Side-chain substitutions in a minibinder against N-acetylmuramoyl-L-alanine amidase

The target was N-acetylmuramoyl-L-alanine amidase.

Target sequence: MGRRIKHTSRDVEELSRLMLAEATGEGVQGMNMVGTVVSNRVEADCAPDFKGLRNIRHAIYQTIPGTGIPHFEPVLNGTLYTQRPKEADLQRARRLLNGHREPRSRMSLWFFNPSPGKRFRAPCTQTMPRSPMTTFDFAHKNHCFYVAVPGYCPEFYR

Starting binder sequence: MSIDKQLRFVEQAGKILITKNPPKDAKKQLKKLKKEGATDEELKRFLLFFKRQYGYVLKEKKKQ

The two are predicted to dock like this:
Amino acid sequence: MGRRIKHTSRDVEELSRLMLAEATGEGVQGMNMVGTVVSNRVEADCAPDFKGLRNIRHAIYQTIPGTGIPHFEPVLNGTLYTQRPKEADLQRARRLLNGHREPRSRMSLWFFNPSPGKRFRAPCTQTMPRSPMTTFDFAHKNHCFYVAVPGYCPEFYR
Amino acid sequence: MSIDKQLRFVEQAGKILITKNPPKDAKKQLKKLKKEGATDEELKRFLLFFKRQYGYVLKEKKKQ
Repeated sequence: MGRRIKHTSRDVEELSRLMLAEATGEGVQGMNMVGTVVSNRVEADCAPDFKGLRNIRHAIYQTIPGTGIPHFEPVLNGTLYTQRPKEADLQRARRLLNGHREPRSRMSLWFFNPSPGKRFRAPCTQTMPRSPMTTFDFAHKNHCFYVAVPGYCPEFYR
Repeated sequence: MSIDKQLRFVEQAGKILITKNPPKDAKKQLKKLKKEGATDEELKRFLLFFKRQYGYVLKEKKKQ
């Protein structure tokens, strides 16, 4: 169980779109794992990466400092907006914003697909590319999930 | 520029990417932002987000 995130119906819709765009091919559990990572970032309040994210839209649209590049590819390429969430998709996102978390990714703050566009997953690296303060946690289908290294984000990993 | 405004620009640029004519719609959005009081710096920042996102989309289409 995680912290409830104050939200509007728009927040529910936008989180559901990100979950669909990132993880439709990963099954319901994979979509929940992805949505949990995004929710964890708001909960973590973890400097410098996730400090001051006050709502889920802050996490969804966050850009890498100094670059203007969004963290999530569906935001970068616009596929976030081609998604058509159904009621079940909205309810999965709503449950996460109300504090439910997918247990396996409960502590994950990052994920990526190491071989996008392929039917296979390339091996997960021990440290997420371009994110040196990360340690591999687990893989689910085509995605690799990461936690912070020891001592980074200590309040979240208590 | 505030984090909320930056995030709105990223959102707006992304919505434009999936329209029929993204460059035309980006120009239309720039005119709208100017009418709403956006500064020259804010207009340049919006255009930067759009150009980076649209450039990525065009590059990915060429790979396919």

All structures and binding outcomes described here were predicted from modelled complexes, and none was measured.

Round 1. The first substitution was Gln53Met, and predicted binding improved greatly. In the binder's third helix, Gln53 had hydrogen-bonded to the backbone of target Val75 and rested against target Leu76. Methionine gave up that bond but lay against both Pro70 and Leu76, suggesting that its flexible, nonpolar side chain suited this hydrophobic patch. The gain came despite the loss of a salt bridge between binder Asp4 and target Arg54. This variant became the running best.

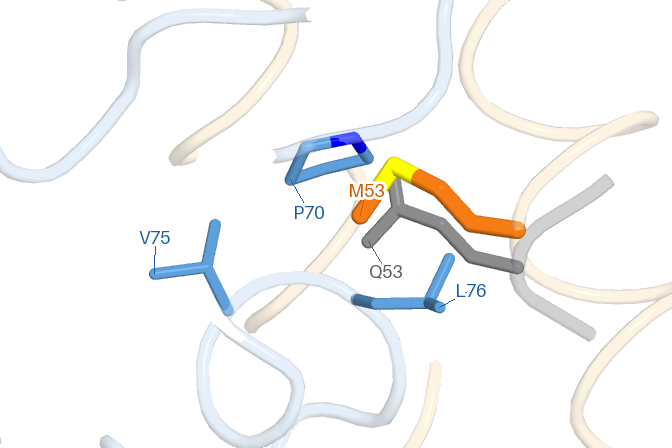
Gln53Met, with the old side chain in gray, the new one in orange, and target Pro70, Val75 and Leu76 in blue. The close-ups each come from a single predicted structure, whose polar contacts are dashed; only those that persist from model to model count as bonds in the text.

Round 2. Swapped into the running best, Ile3Leu left predicted binding about the same. Ile3, in the binder's first helix, had only grazed target His58, whereas leucine settled against it, and binder Phe49 also picked up a contact with target Thr63. The added packing brought no clear benefit, and isoleucine stayed.

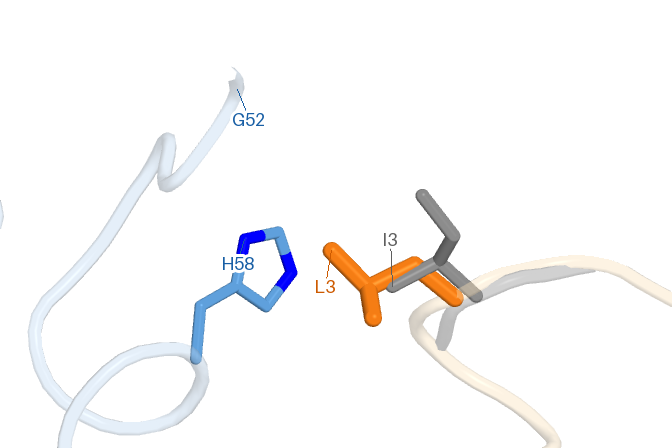
Ile3Leu beside target Gly52 and His58.

Round 3. The predicted effect of Lys15Asn on target engagement was a large reduction. Both side chains at this first-helix position touched target Tyr81, but with asparagine present, nearby binder Glu11 no longer packed against that ring. Lysine's long hydrocarbon stem may have made a better surface for the tyrosine than a short, polar amide did. Lys15 was kept.

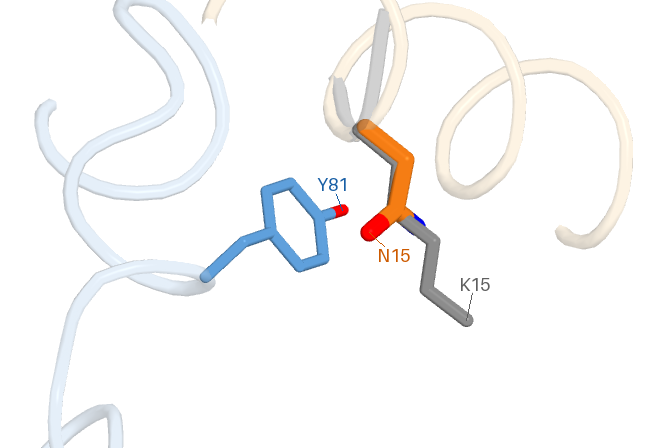
Lys15Asn beside target Tyr81.

Round 4. Next came Leu7Phe + Glu11Leu, for which predicted binding was far worse. In the binder's first helix, Leu7 had contacted target His58 and Tyr61. Binder Glu11 had formed a salt bridge with target Arg10, leaned on target Tyr61 and Tyr81, and shared a backbone hydrogen bond with the latter. The variant could not be placed reliably on the target. Crowding by the new ring and loss of the charge pair were both plausible causes, but they could not be separated. Neither substitution was retained.

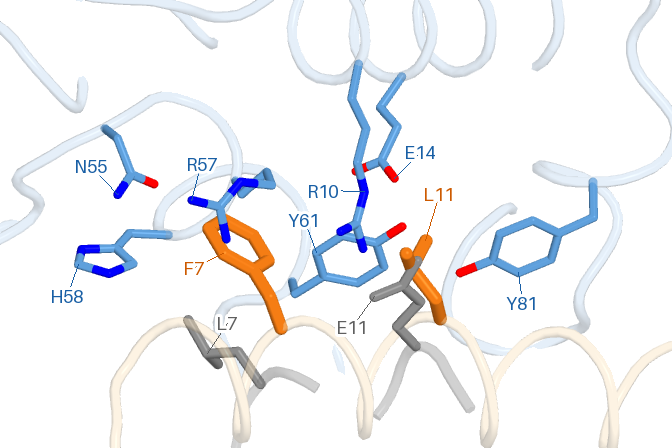
Leu7Phe + Glu11Leu laid onto the earlier design's pose, with target residues including Arg10, His58, Tyr61 and Tyr81.

Round 5. Introduced into the running best, Leu17Phe severely impaired predicted binding. Leu17, in the binder's first helix, had sat against target Asn77. Phenylalanine yielded no trustworthy arrangement of the complex, so its contacts were unknown. A larger, rigid ring may have been hard to accommodate there, and leucine remained.

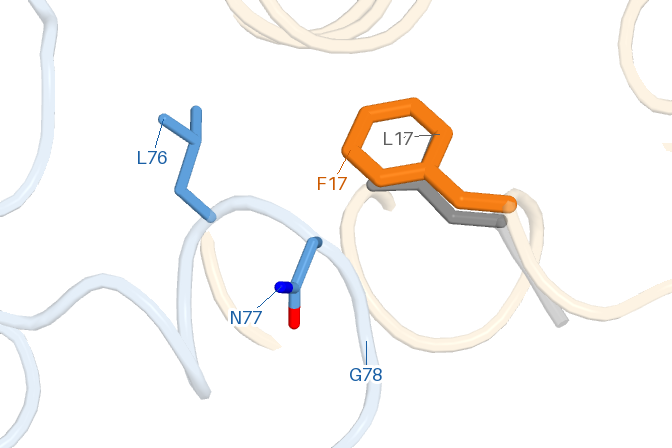
Leu17Phe near target Leu76, Asn77 and Gly78.

Round 6. With Asp4Trp, modelled target engagement fell far below that of the running best. Asp4, near the start of the binder's first helix, had hydrogen-bonded to target His58. The variant's position on the target was uncertain, but trading a small carboxylate for a bulky indole probably removed a well-matched polar partner. The substitution was dropped.

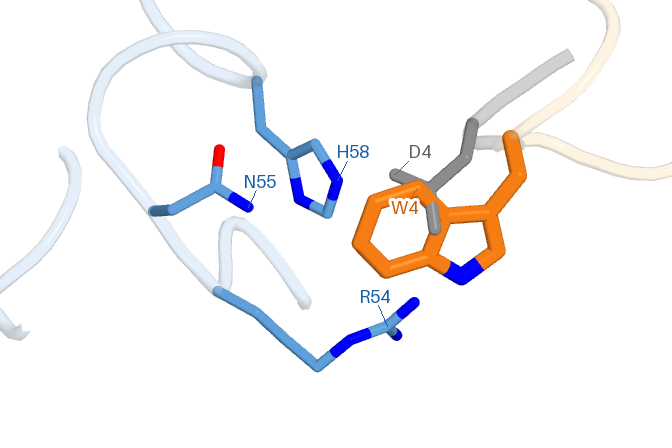
Asp4Trp near target Arg54, Asn55 and His58.

Round 7. The pair examined here was Arg52Val + Met53Gln, and predicted binding improved. In the binder's third helix, Arg52 had touched target Thr67 and hydrogen-bonded to its backbone, while valine instead made a hydrophobic contact with target Ile69. The restored Gln53 regained its bond to the backbone of target Val75 and, like methionine, covered target Pro70 and Leu76. This variant became the running best. It differed from the start only by Arg52Val, so its advantage over the start belonged to valine, probably through the fit against Ile69. Whether glutamine or methionine was the better neighbour for valine remained untested.

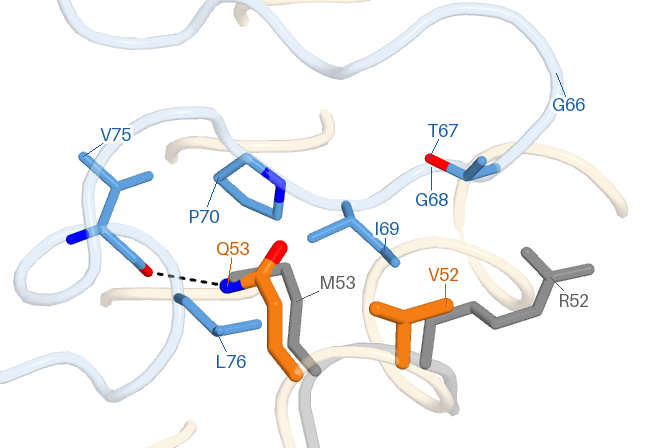
Arg52Val + Met53Gln with target residues including Thr67, Ile69, Pro70, Val75 and Leu76.

Round 8. Placed in the new running best, Gln53Lys sharply weakened predicted binding. Glutamine had combined packing against target Pro70 and Leu76 with its bond to the Val75 backbone, whereas the lysine variant had no dependable binding geometry. Since neutral glutamine and methionine had both been accommodated, the cost may have come from bringing a charge onto a largely nonpolar patch. Gln53 stayed.

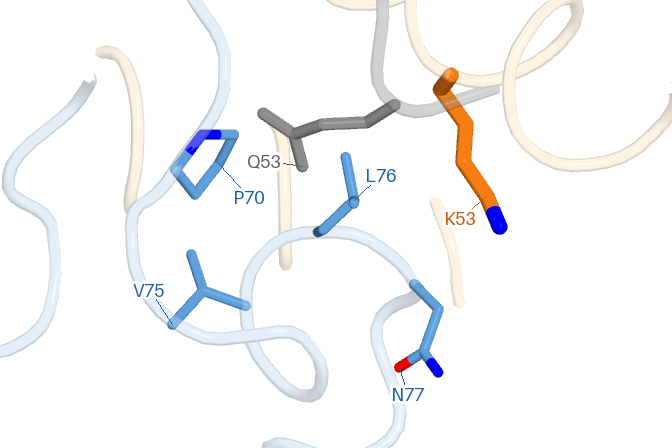
Gln53Lys laid onto the earlier design's pose, with target Pro70, Val75, Leu76 and Asn77.

Round 9. The effect of Gln53Arg on target engagement was a large predicted loss. Again, no reliable complex emerged to show what replaced glutamine's contacts with target Pro70, Val75 and Leu76. Arginine readily donates hydrogen bonds, so that ability alone seemed insufficient, and the result supported the idea that long, positively charged side chains fitted poorly here. Glutamine was kept.

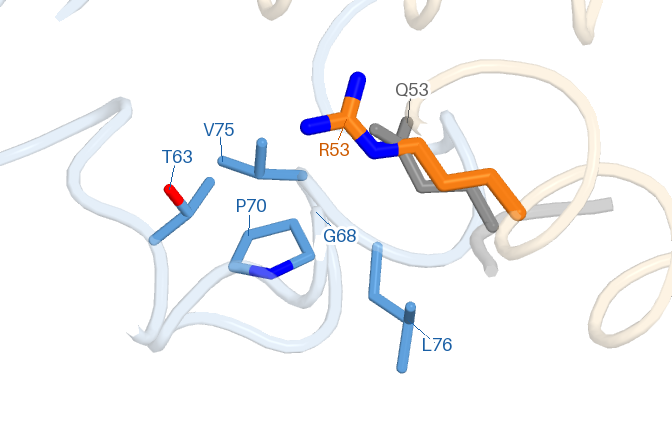
Gln53Arg among target Thr63, Gly68, Pro70, Val75 and Leu76.

Round 10. This round concerned Glu11Val + Lys15Leu, which made predicted binding much worse. Binder Glu11 had lain close to target Glu14, and binder Lys15 close to target Arg10, both potentially repulsive pairings. Nonpolar replacements removed those like charges, but also the carboxylate that formed the salt bridge with Arg10. The variant could not be positioned with confidence, and neither substitution could be blamed alone. Both were discarded.

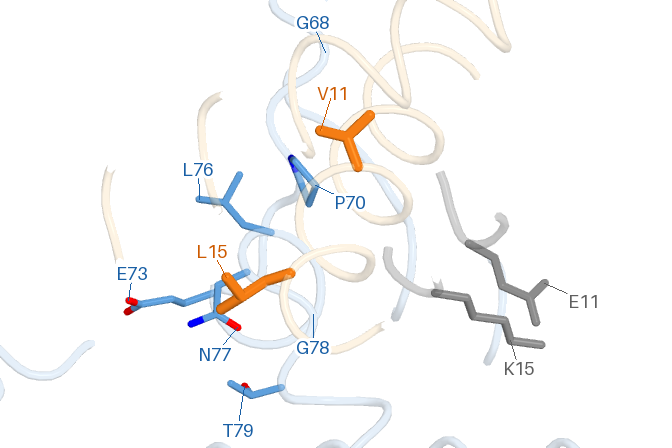
Glu11Val + Lys15Leu laid onto the earlier design's pose, with target residues including Glu73, Leu76, Asn77 and Gly78.

Round 11. Swapped in alone, Lys15Val impaired predicted binding. Valine still touched target Tyr81 and removed the positive charge near target Arg10, while binder Gln53 lost its hydrogen bond to target Val75. Relieving the repulsion was evidently not enough. As with asparagine, a shorter side chain may have covered the tyrosine less well, though the contacts did not establish this. The running best was unchanged.

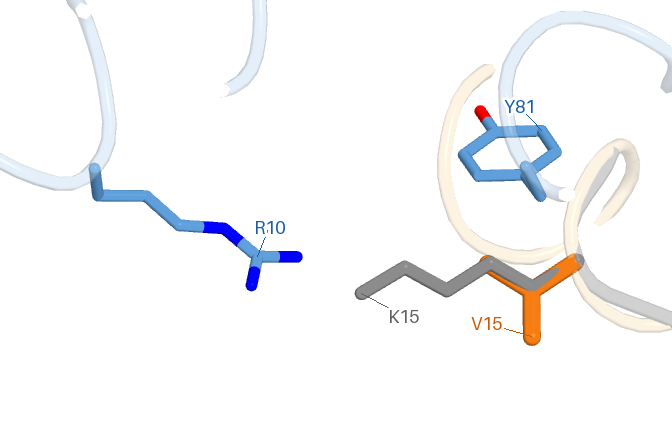
Lys15Val beside target Arg10 and Tyr81.

Round 12. With Val52Tyr, computed target engagement was greatly reduced. Valine had nestled against target Ile69, but the much larger tyrosine only brushed Ile69 and Leu76. A new hydrogen bond between binder Gln6 and target Thr63 did not compensate. This target loop appeared to prefer a compact hydrophobic partner, and Val52 was retained.

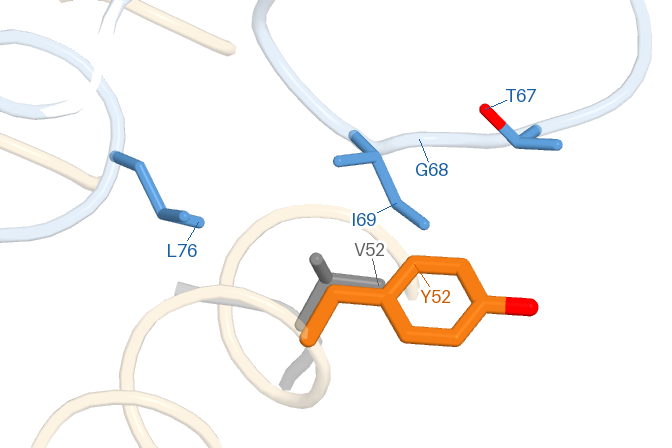
Val52Tyr near target Thr67, Gly68, Ile69 and Leu76.

Round 13. The next substitution was Tyr56Phe, and predicted binding worsened. At this third-helix position, phenylalanine preserved the ring's contacts with target Glu73, Leu76 and Asn77 but lost the hydrogen bond to Glu73. Because the two side chains differ only by a hydroxyl, this was fairly direct evidence that the bond contributed. Tyrosine stayed.

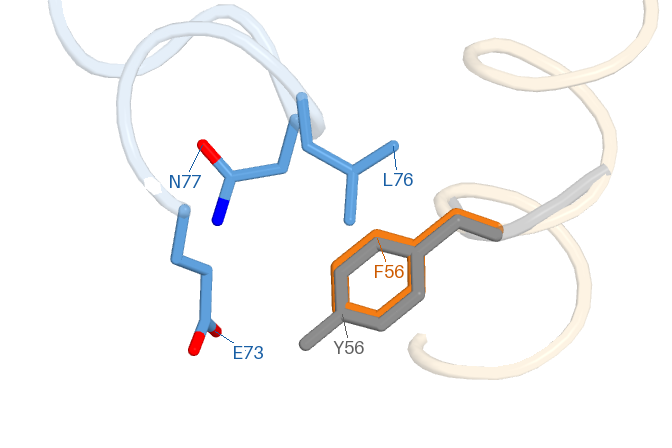
Tyr56Phe with target Glu73, Leu76 and Asn77.

Round 14. Introduced together, Glu11Asp + Val57Trp strongly impaired predicted binding. Binder Glu11 had reached target Arg10, Tyr61 and Tyr81, while binder Val57, in the third helix, had rested on target Asn77. No convincing placement was found for the variant. Aspartate kept the charge but may have lacked the reach, or tryptophan may have been too large. The pair was set aside with the cause unresolved.

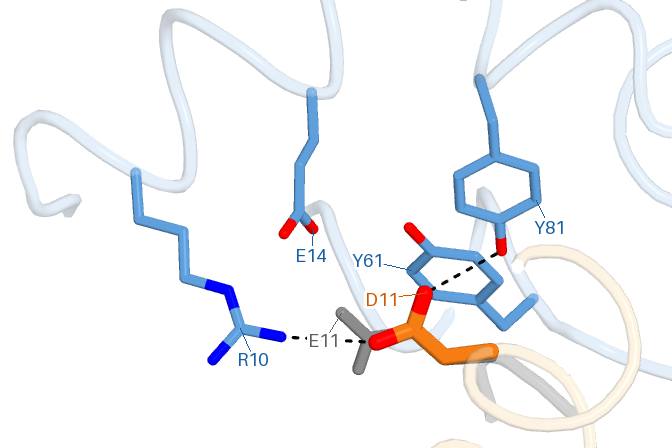
Glu11Asp with target Arg10, Glu14, Tyr61 and Tyr81.

Round 15. Leu17Phe, now tried alongside binder Val52 and Gln53, greatly reduced predicted target engagement. As in round 5, a complex with leucine against target Asn77 gave way to one too uncertain to interpret. The same result in two backgrounds pointed to a local problem with the ring, and Leu17 remained.

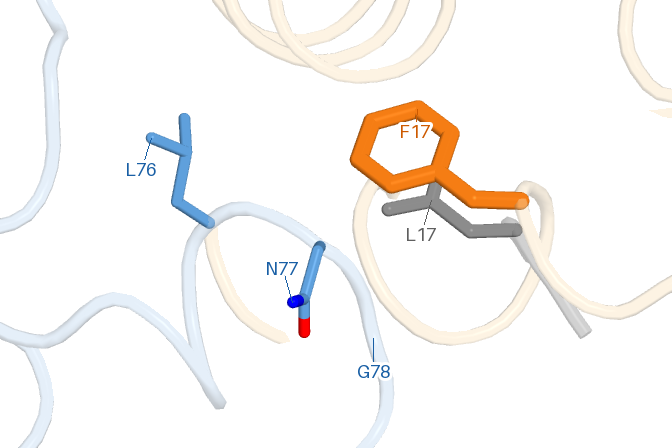
Leu17Phe beside target Leu76, Asn77 and Gly78.

Round 16. Here the substitution was Leu7Ala, and predicted binding improved greatly. In the first helix, alanine kept leucine's contact with target Tyr61 but no longer reached target His58. Binder Ile3 now packed against both His58 and target Leu53, suggesting that less bulk at position 7 let the helix seat more snugly. Binder Gln53 lost its hydrogen bond to target Val75, which therefore seemed dispensable, as in round 1. The substitution was carried forward.

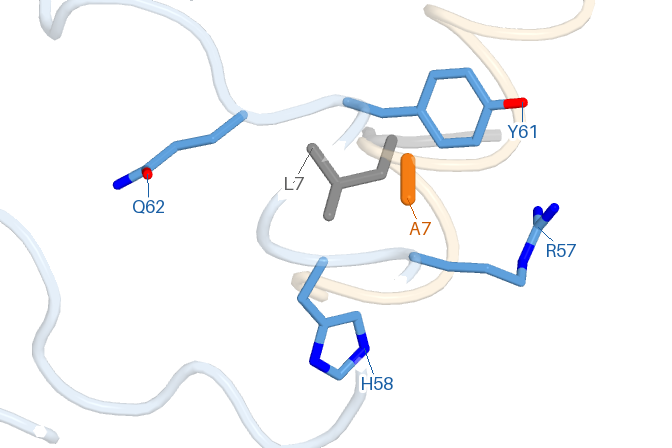
Leu7Ala near target Arg57, His58, Tyr61 and Gln62.

The best design overall carried Leu7Ala + Arg52Val relative to the start. It was predicted to bind far better than the starting binder, and its interface was modelled with confidence.

Final binder sequence: MSIDKQARFVEQAGKILITKNPPKDAKKQLKKLKKEGATDEELKRFLLFFKVQYGYVLKEKKKQ

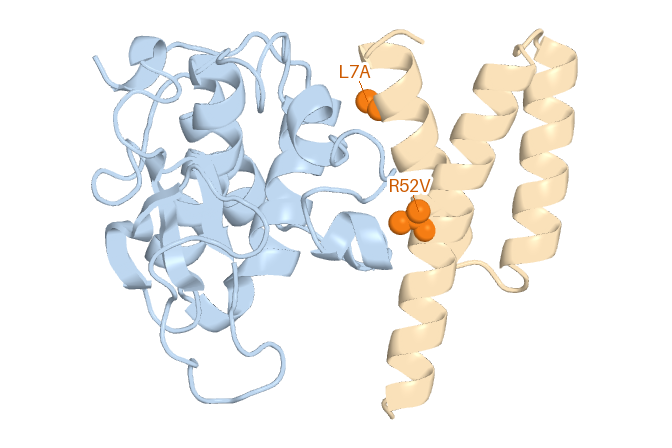
The whole final complex, with the target in pale blue, the binder in pale orange, and the side chains changed by Leu7Ala + Arg52Val as orange spheres.

The predictions favored an interface carried by the binder's first and third helices. On the first, they favored a small side chain at position 7 against target Tyr61, with aliphatic Ile3 reaching target Leu53 and His58. Acidic residues appeared to serve as polar anchors: in the final complex, binder Asp4 paired with target Arg54 and His58, and binder Glu11 with target Arg10 and Arg57, although Glu11 was never changed alone. Long-chained Lys15 was preferred beside target Tyr81 despite a nearby like charge, and Leu17 beside target Asn77. Binder Val10, Ile18 and, on the third helix, Phe49 supplied further packing but were not varied.

Elsewhere on the third helix, the predictions favored a compact hydrophobic residue at 52 against target Ile69, an uncharged glutamine or methionine at 53 over target Pro70 and Leu76, and a tyrosine at 56 bonding to target Glu73. They disfavored positive charge at binder position 53, shorter side chains at 15, loss of the hydroxyl at 56, and large aromatic rings at 4, 17 and 52. Rings at 7 and 57 also fared poorly, though each was tried only together with a substitution at 11.